# Side-chain substitutions in a nanobody against a flavobacterial HPt domain

The starting design is a nanobody (VHH) that sits across the helices of an HPt domain-containing protein from Flavobacteriia. None of these binders has been made or assayed; structures and outcomes alike are computed.

Target sequence: MEQPNLSLIKEIAGNDEDFQNSIFSILKKEFPIERDLYMENFGAQDLEKAADDVHKLKHKISLLGLPKGFEIATKYEKELRASNTELHDNFVEILNKIHVYLNN

Starting design: QLQLVETGGGLVKPGGSLRLSCVVSGFNFINSFMAWVRQAPGKELEWVSSIEPSMGKGYYEDSVKGRFTISTDNAKNTLYLQMSSLKPEDTAVYYCAREVLSGTNYKYWGQGTQVTVSS

Computed backbone of the complex, before any changes:
Amino acid sequence: MEQPNLSLIKEIAGNDEDFQNSIFSILKKEFPIERDLYMENFGAQDLEKAADDVHKLKHKISLLGLPKGFEIATKYEKELRASNTELHDNFVEILNKIHVYLNN
Amino acid sequence: QLQLVETGGGLVKPGGSLRLSCVVSGFNFINSFMAWVRQAPGKELEWVSSIEPSMGKGYYEDSVKGRFTISTDNAKNTLYLQMSSLKPEDTAVYYCAREVLSGTNYKYWGQGTQVTVSS
């Protein structure tokens, strides 16, 4: 079972610790806002907006070293644009892992 | 080695078209997010378009919607921007970049390619 981590952020940043810290700070600030927006749009059955929210969250899922979560999110984004919500619970599980990791 | 190389810029009249290309090596192109950004003379960088190569869906800044199309050739690790109905305000240096956070943070840039739209 994969867990969130900083290895990709570190790889992208190289020796640029300020970049790494900036990206992590943005993740902590933006992730809860984007998660809440996804839940709102999904609950309102605005599936096109929910798919757009999944797309933004995929950046953060990938950046936090979750390649299996990224694959699920990619499939889910396509399915949402076709009005298929079957992967919702799997997607929420990925978001909960990130929430726990970020201590929010 | 990590490289992003933009080509396809040039001088074109208003209403004309250009196709920009960006050849990428040194990171996993298909599982990344890619962007075109531009910088007009004396202006800040402006996001133009983004794409996830594995999914193929493009996202566009409002002023270019309907005129520009972002695409990829994943077998060649190549990003494209098809620009149509070009206007003088599209004059800029166009860069491809790896998009780290949606529309806001970029890492690894090409040298850029100049697009000039003038009579």
């Amino acid at each position: 079972m994969e867990q969130p981590n900083l290895s990709l952020i570190k790889e992208i940043a190289g020796n640029d610790e300020d970049f790494q810290n900036s990206i992590f700070s943005i993740l902590k600030k933006e992730f809860p806002i984007e998660r809440d927006l996804y839940m709102e749009n999904f609950g309102a059955q605005d599936l096109e907006k929910a798919a757009d929210d999944v797309h933004k969250l995929k950046h953060k899922i990938s950046l936090l070293g979750l390649p299996k979560g990224f694959e699920i999110a990619t499939k889910y984004e396509k399915e949402l644009r076709a009005s298929n919500t079957e992967l919702h619970d799997n997607f929420v599980e990925i978001l909960n892992k990130i929430h726990v990791y970020l201590n929010n | 080695q990590l490289q992003l190389v933009e080509t396809g810029g040039g001088l074109v009249k208003p209403g004309g078209s250009l196709r920009l290309s960006c050849v990428v090596s040194g990171f996993n192109f298909i599982n990344s997010f890619m962007a075109w950004v531009r910088q007009a003379p004396g202006k800040e960088l402006e996001w133009v378009s983004s794409i996830e190569p594995s999914m193929g869906k493009g996202y566009y800044e409002d002023s270019v919607k309907g005129r520009f199309t972002i695409s990829t050739d994943n077998a060649k690790n190549t990003l494209y921007l098809q620009m149509s109905s070009l206007k003088p305000e599209d004059t800029a240096v166009y860069y491809c970049a790896r998009e780290v956070l949606s529309g806001t943070n970029y890492k690894y840039w090409g040298q850029g390619t100049q697009v000039t739209v003038s009579s």

Numbering runs sequentially along each chain, not by an antibody scheme. CDR3 lays Val100, Leu101 and Asn105 over a hydrophobic patch formed by target Phe19, Ile23, Ile26 and Leu63, while binder Lys107 pairs with target Asp16. In CDR1, Phe33 rests against target Lys58, His59 and Phe70. CDR2 faces a more charged surface, including target Lys58, Glu77, Lys78 and Arg81.

## 1. V100A

Bearing V100A, the nanobody is predicted to bind far less strongly than the starting design. Binder Val100 nestles against target Phe19, Ile23 and Leu63, whereas the alanine variant finds no reliable placement. Removing two methyl groups probably leaves this patch underfilled, and valine stays.

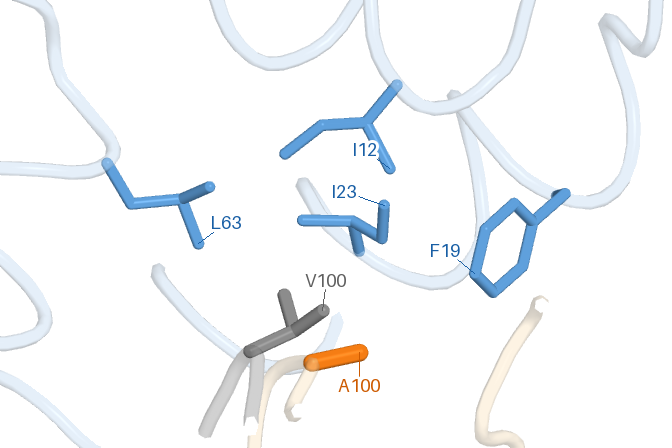
V100A near target Ile12, Phe19, Ile23 and Leu63, with the old side chain gray, the new one orange and target residues blue. Dashes in these pictures mark polar contacts in a single prediction; the description keeps to bonds found in a majority of the models.

## 2. E52D

Should E52D be adopted, the target is expected to be held about as tightly as before. The shorter acid keeps the salt bridge to target Lys58 and no longer crowds the like charge of target Glu77, but binder Glu99 slips off target His59. These changes may cancel, and Glu52 stays.

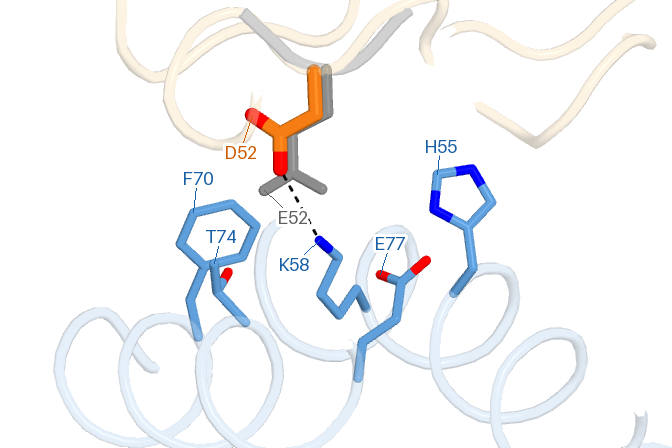
E52D with target Lys58, Phe70, Thr74 and Glu77.

## 3. M55E and S102A

Predicted binding after M55E and S102A is better than that of the starting design. Binder Met55 lies against target Glu77 and Lys78; glutamate instead forms a salt bridge with that lysine and touches target Thr74. Binder Ala102, like the serine, rests on target His59. The charge pairing plausibly helps offset some packing lost elsewhere, though this variant cannot apportion credit. Both substitutions are carried forward.

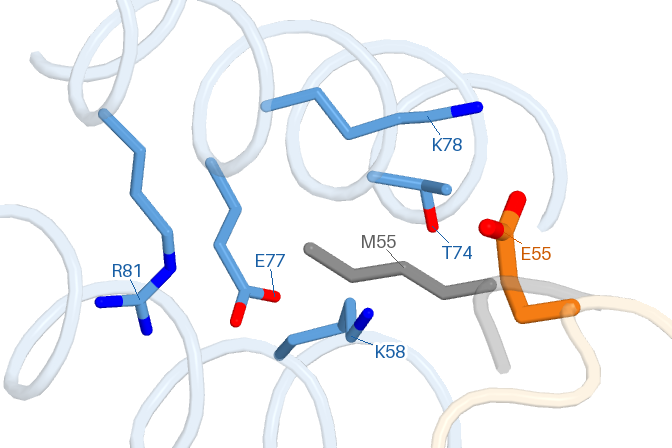
M55E with target Lys58, Thr74, Glu77 and Lys78.

## 4. F33Q

With F33Q, the nanobody is modelled to bind much less strongly than the best design so far. Binder Phe33 sits against target His59 and Phe70, and with glutamine the complex has no dependable arrangement. A flexible amide seems a poor replacement for a ring among rings, so phenylalanine remains.

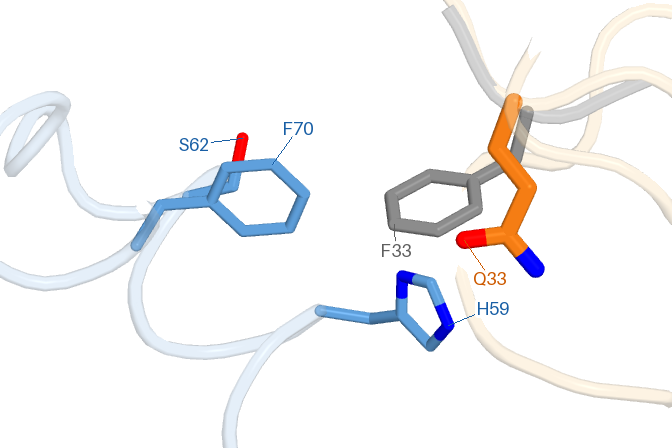
F33Q with target His59, Ser62 and Phe70.

## 5. K57Y

If K57Y is adopted, the target is predicted to be held more tightly. Binder Lys57 has no stable partner at this stage, while tyrosine lies against target Arg81, and binder Phe33 regains target Lys58. An aromatic ring is presumably a better neighbour for arginine than another positive charge. Tyr57 is kept.

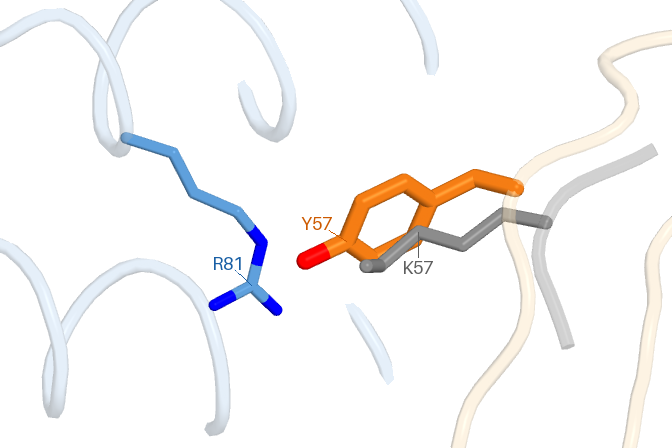
K57Y beside target Arg81.

## 6. A102S

Computed binding after A102S is worse than that of the best design so far. Binder Ala102 touches target Lys56 and His59, but serine keeps only the histidine. This reversal isolates position 102 and suggests that a plain methyl fits better than a hydroxyl, which is costly to strip of water. Alanine stays.

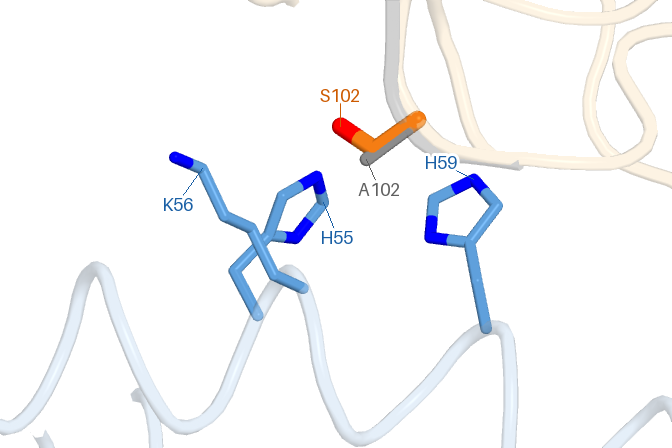
A102S with target His55, Lys56 and His59.

## 7. V100L and A102S

Carrying V100L and A102S, the nanobody is expected to bind less strongly. Leucine keeps target Phe19 but trades target Ile23 and Leu63 for Ile12, and serine again loses target Lys56. Binder Arg98 leaves target Ile12, and binder Lys107 loses its salt bridge. Serine is already unfavorable alone, so leucine need not be responsible. Neither is kept.

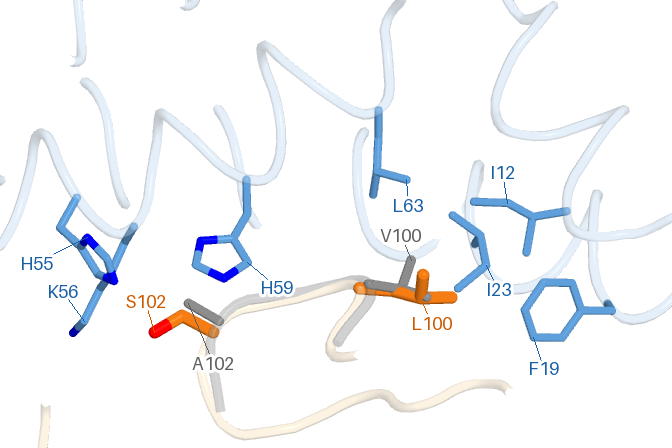
V100L and A102S with target Ile12, Phe19, Lys56 and His59.

## 8. N105L

Should N105L be adopted, the predicted hold on the target becomes far weaker. Binder Asn105 touches target Ile23, and leucine reaches target Phe19 and Ile26 as well. However, binder Val100 loses target Phe19, binder Arg98 loses target Ile12, and the salt bridge to target Asp16 opens. Leucine apparently gains contact at its neighbours' expense, so asparagine stays.

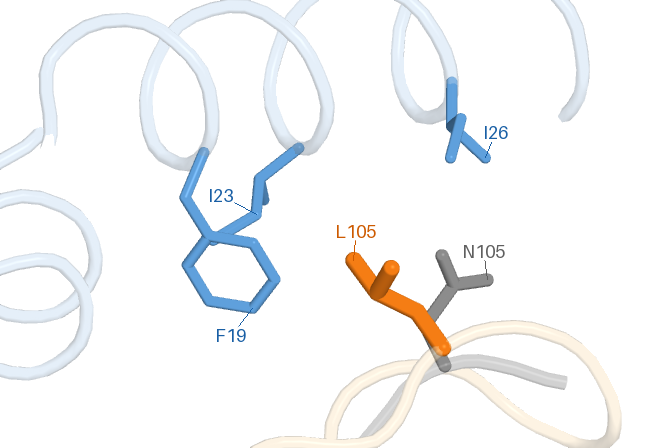
N105L with target Phe19, Ile23 and Ile26.

## 9. A102S and K107D

Modelled binding after A102S and K107D is far worse than that of the best design so far, and no convincing complex emerges. Binder Lys107 lies along target Ile12 and Phe19 and pairs with target Asp16. Aspartate would shorten that reach and set acid against acid, probably compounding the serine's cost. Both are dropped.

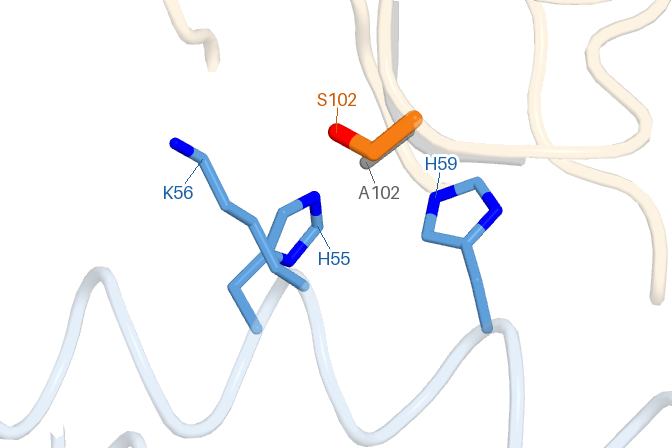
A102S near target His55, Lys56 and His59.

## 10. E52Y

Bearing E52Y, the nanobody is predicted to bind more strongly. Binder Glu52 by now pairs with target Lys58, hydrogen-bonds to target Thr74 and touches target Phe70; tyrosine retains only the last. Binder Glu55 switches from target Lys78 to Lys58, albeit near the like charge of target Glu77. The gain may come from ring-on-ring packing while a neighbour takes over the salt bridge. Tyr52 is carried forward.

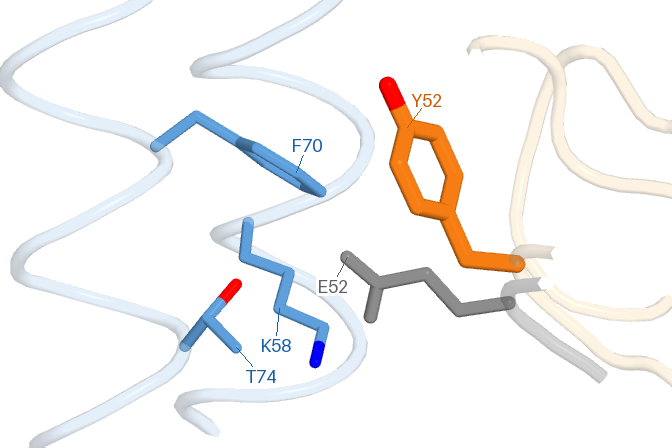
E52Y with target Lys58, Phe70 and Thr74.

## 11. N105F

If N105F is adopted, the target is expected to be held far more weakly. Like leucine, phenylalanine spreads from target Ile23 onto Phe19 and Ile26, and binder Val100 again loses target Phe19. The repetition suggests competition for the same surface, and Asn105 is retained.

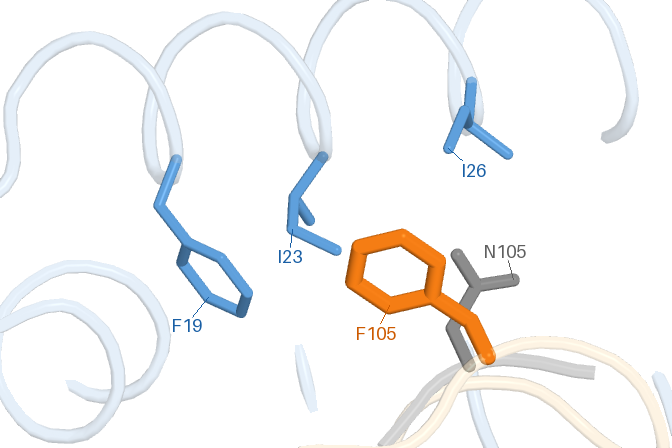
N105F with target Phe19, Ile23 and Ile26.

## 12. N105R and Y106H

Predicted binding after N105R and Y106H is worse than that of the best design so far. Arginine gives up target Ile23 and only grazes target Ser22 and Ile26, while histidine loses the tyrosine's faint contact with target Phe19. A charge may be unwelcome beside this greasy patch, but the two effects cannot be separated. Neither is kept.

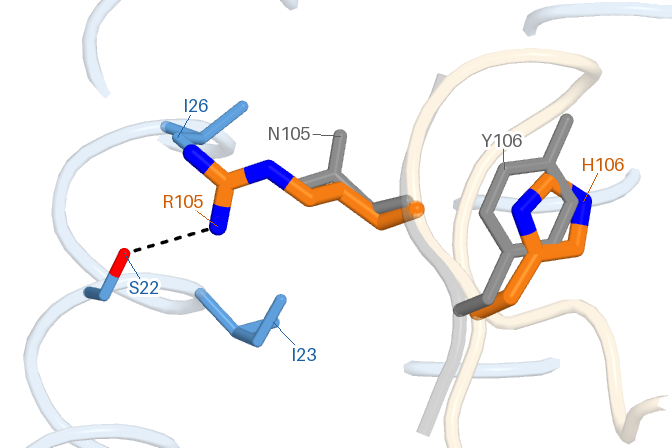
N105R and Y106H with target Ser22, Ile23 and Ile26.

## 13. F33Q

With F33Q, now alongside binder Tyr52 and Tyr57, the nanobody is computed to bind far less strongly. Glutamine keeps target His59 but loses target Lys58 and Phe70. Contacts shift elsewhere too, with binder Glu99 losing its hydrogen bond to target His59. The added tyrosines apparently cannot stand in for Phe33, which stays.

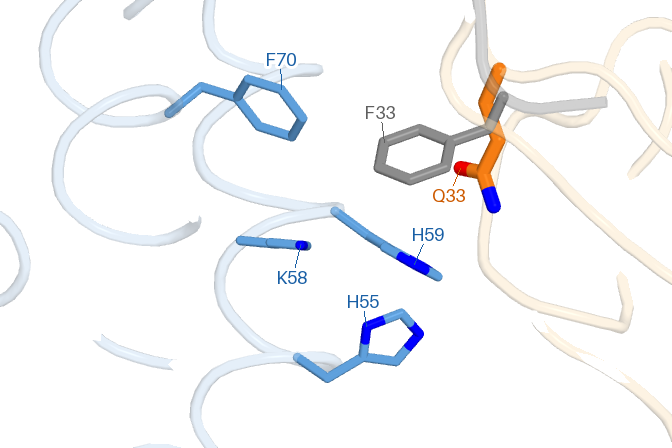
F33Q with target His55, Lys58, His59 and Phe70.

## 14. E55D

Should E55D be adopted, the target is predicted to be held about equally tightly. Binder Glu55 pairs with target Lys58 and rests on target Thr74, whereas aspartate merely brushes these and target Lys78. Relief from repulsion by target Glu77 may balance the lost salt bridge. Glutamate remains.

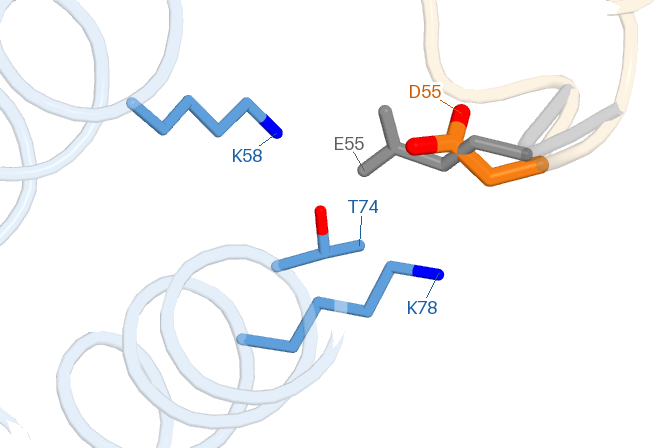
E55D with target Lys58, Thr74 and Lys78.

## 15. E55I and L101A

Expected binding after E55I and L101A is far worse than that of the best design so far, and the nanobody's placement becomes uncertain. Isoleucine cannot form the salt bridge to target Lys58, and alanine lacks the leucine's reach toward target Ile26 and Lys60. Either loss could dominate, and both substitutions are discarded.

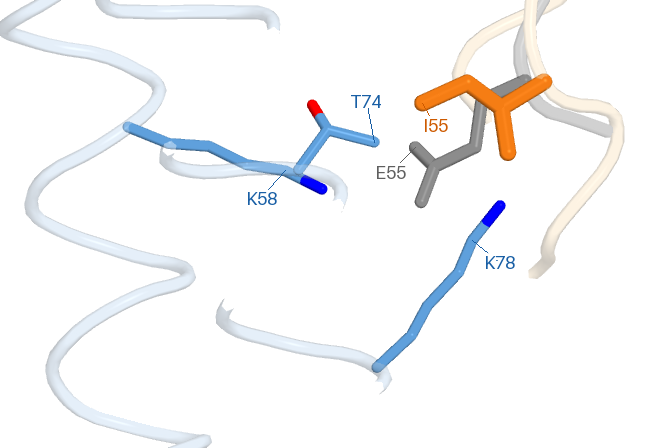
E55I laid onto the earlier design's pose, with target Lys58, Thr74 and Lys78.

## 16. R98S and V100I

Carrying R98S and V100I, the nanobody is predicted to bind much less strongly, with no trustworthy docked arrangement. Serine is probably too short to replace arginine against target Ile12, and isoleucine may fit awkwardly where valine meets target Phe19, Ile23 and Leu63. Neither effect is isolated, and neither substitution is kept.

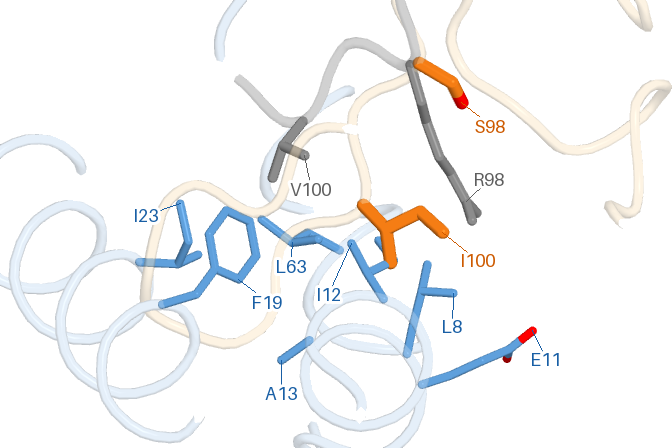
R98S and V100I laid onto the earlier design's pose, with target Ile12, Phe19, Ile23 and Leu63.

## 17. S54D and E55M

If S54D and E55M are adopted, the modelled hold on the target becomes far weaker. Methionine lies against target Phe70 and Thr74 but forfeits the salt bridge to target Lys58, which binder Phe33 also stops touching. Binder position 54 has no lasting contact either way, so contacts cannot explain any part it plays. Leaving the lysine unpaired is a plausible cause. Both are dropped.

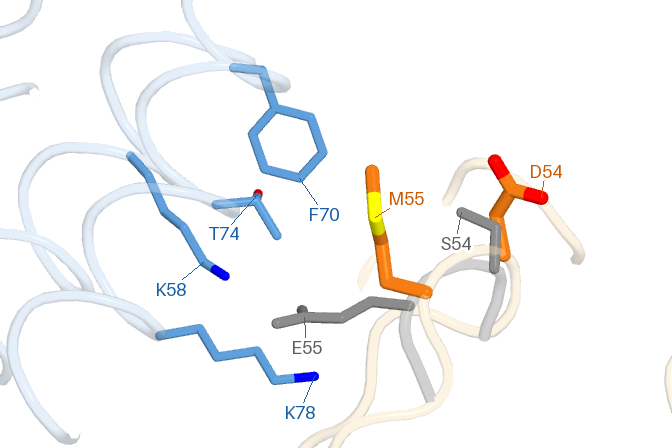
S54D and E55M with target Lys58, Phe70, Thr74 and Lys78.

## 18. V100L

Predicted binding after V100L is about on par with that of the best design so far. Leucine keeps target Phe19 and Leu63 and exchanges target Ile23 for Ile12. Binder Asn105 loses target Ile23, and binder Lys107 its salt bridge, but the larger side chain may compensate. This points to serine as the likelier liability in variant 7. Valine stays.

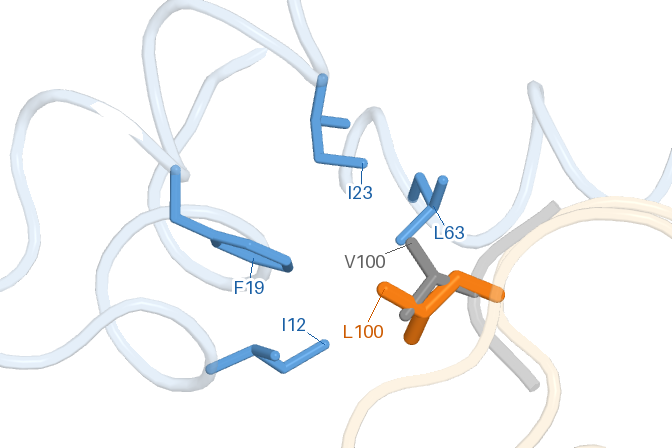
V100L with target Ile12, Phe19, Ile23 and Leu63.

## What this target wants from a binder

The best design overall is variant 10, which carries E52Y, M55E, K57Y and S102A and is predicted to bind far better than the start.

Final design: QLQLVETGGGLVKPGGSLRLSCVVSGFNFINSFMAWVRQAPGKELEWVSSIYPSEGYGYYEDSVKGRFTISTDNAKNTLYLQMSSLKPEDTAVYYCAREVLAGTNYKYWGQGTQVTVSS

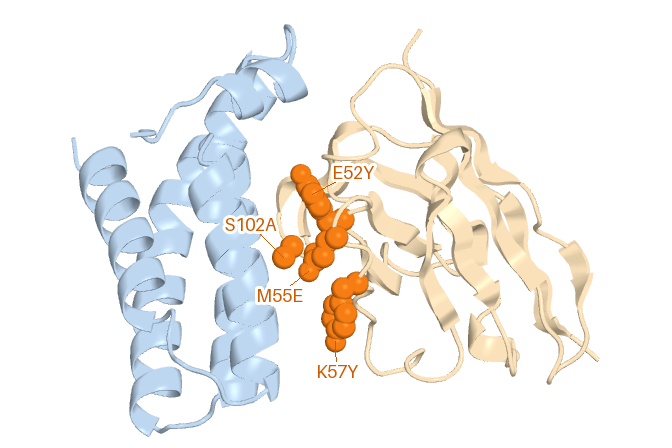
The whole final complex, with the target pale blue, the binder pale orange and side chains that differ from the start as orange spheres.

The predictions favor an aromatic ring at binder position 33, against target His59 and Phe70, and valine or leucine at binder position 100, against target Phe19 and Leu63. Nearby in CDR3 they prefer alanine to serine at 102 and a modest asparagine at 105. Binder Arg98, Leu101 and Lys107 look worth preserving, although each is changed only alongside another substitution.

In CDR2, the predictions favor tyrosines at 52 and 57, though the latter's contact with target Arg81 is not evident in the final complex. They also lean toward an acid of either length at 55, near target Lys58 and Lys78.

The changes they disfavor are glutamine at binder position 33, alanine at 100, bulky hydrophobic residues at 105 and, probably, an acid facing target Asp16. Extra hydrophobic contact appears to be a poor bargain when it pushes binder Val100 off target Phe19.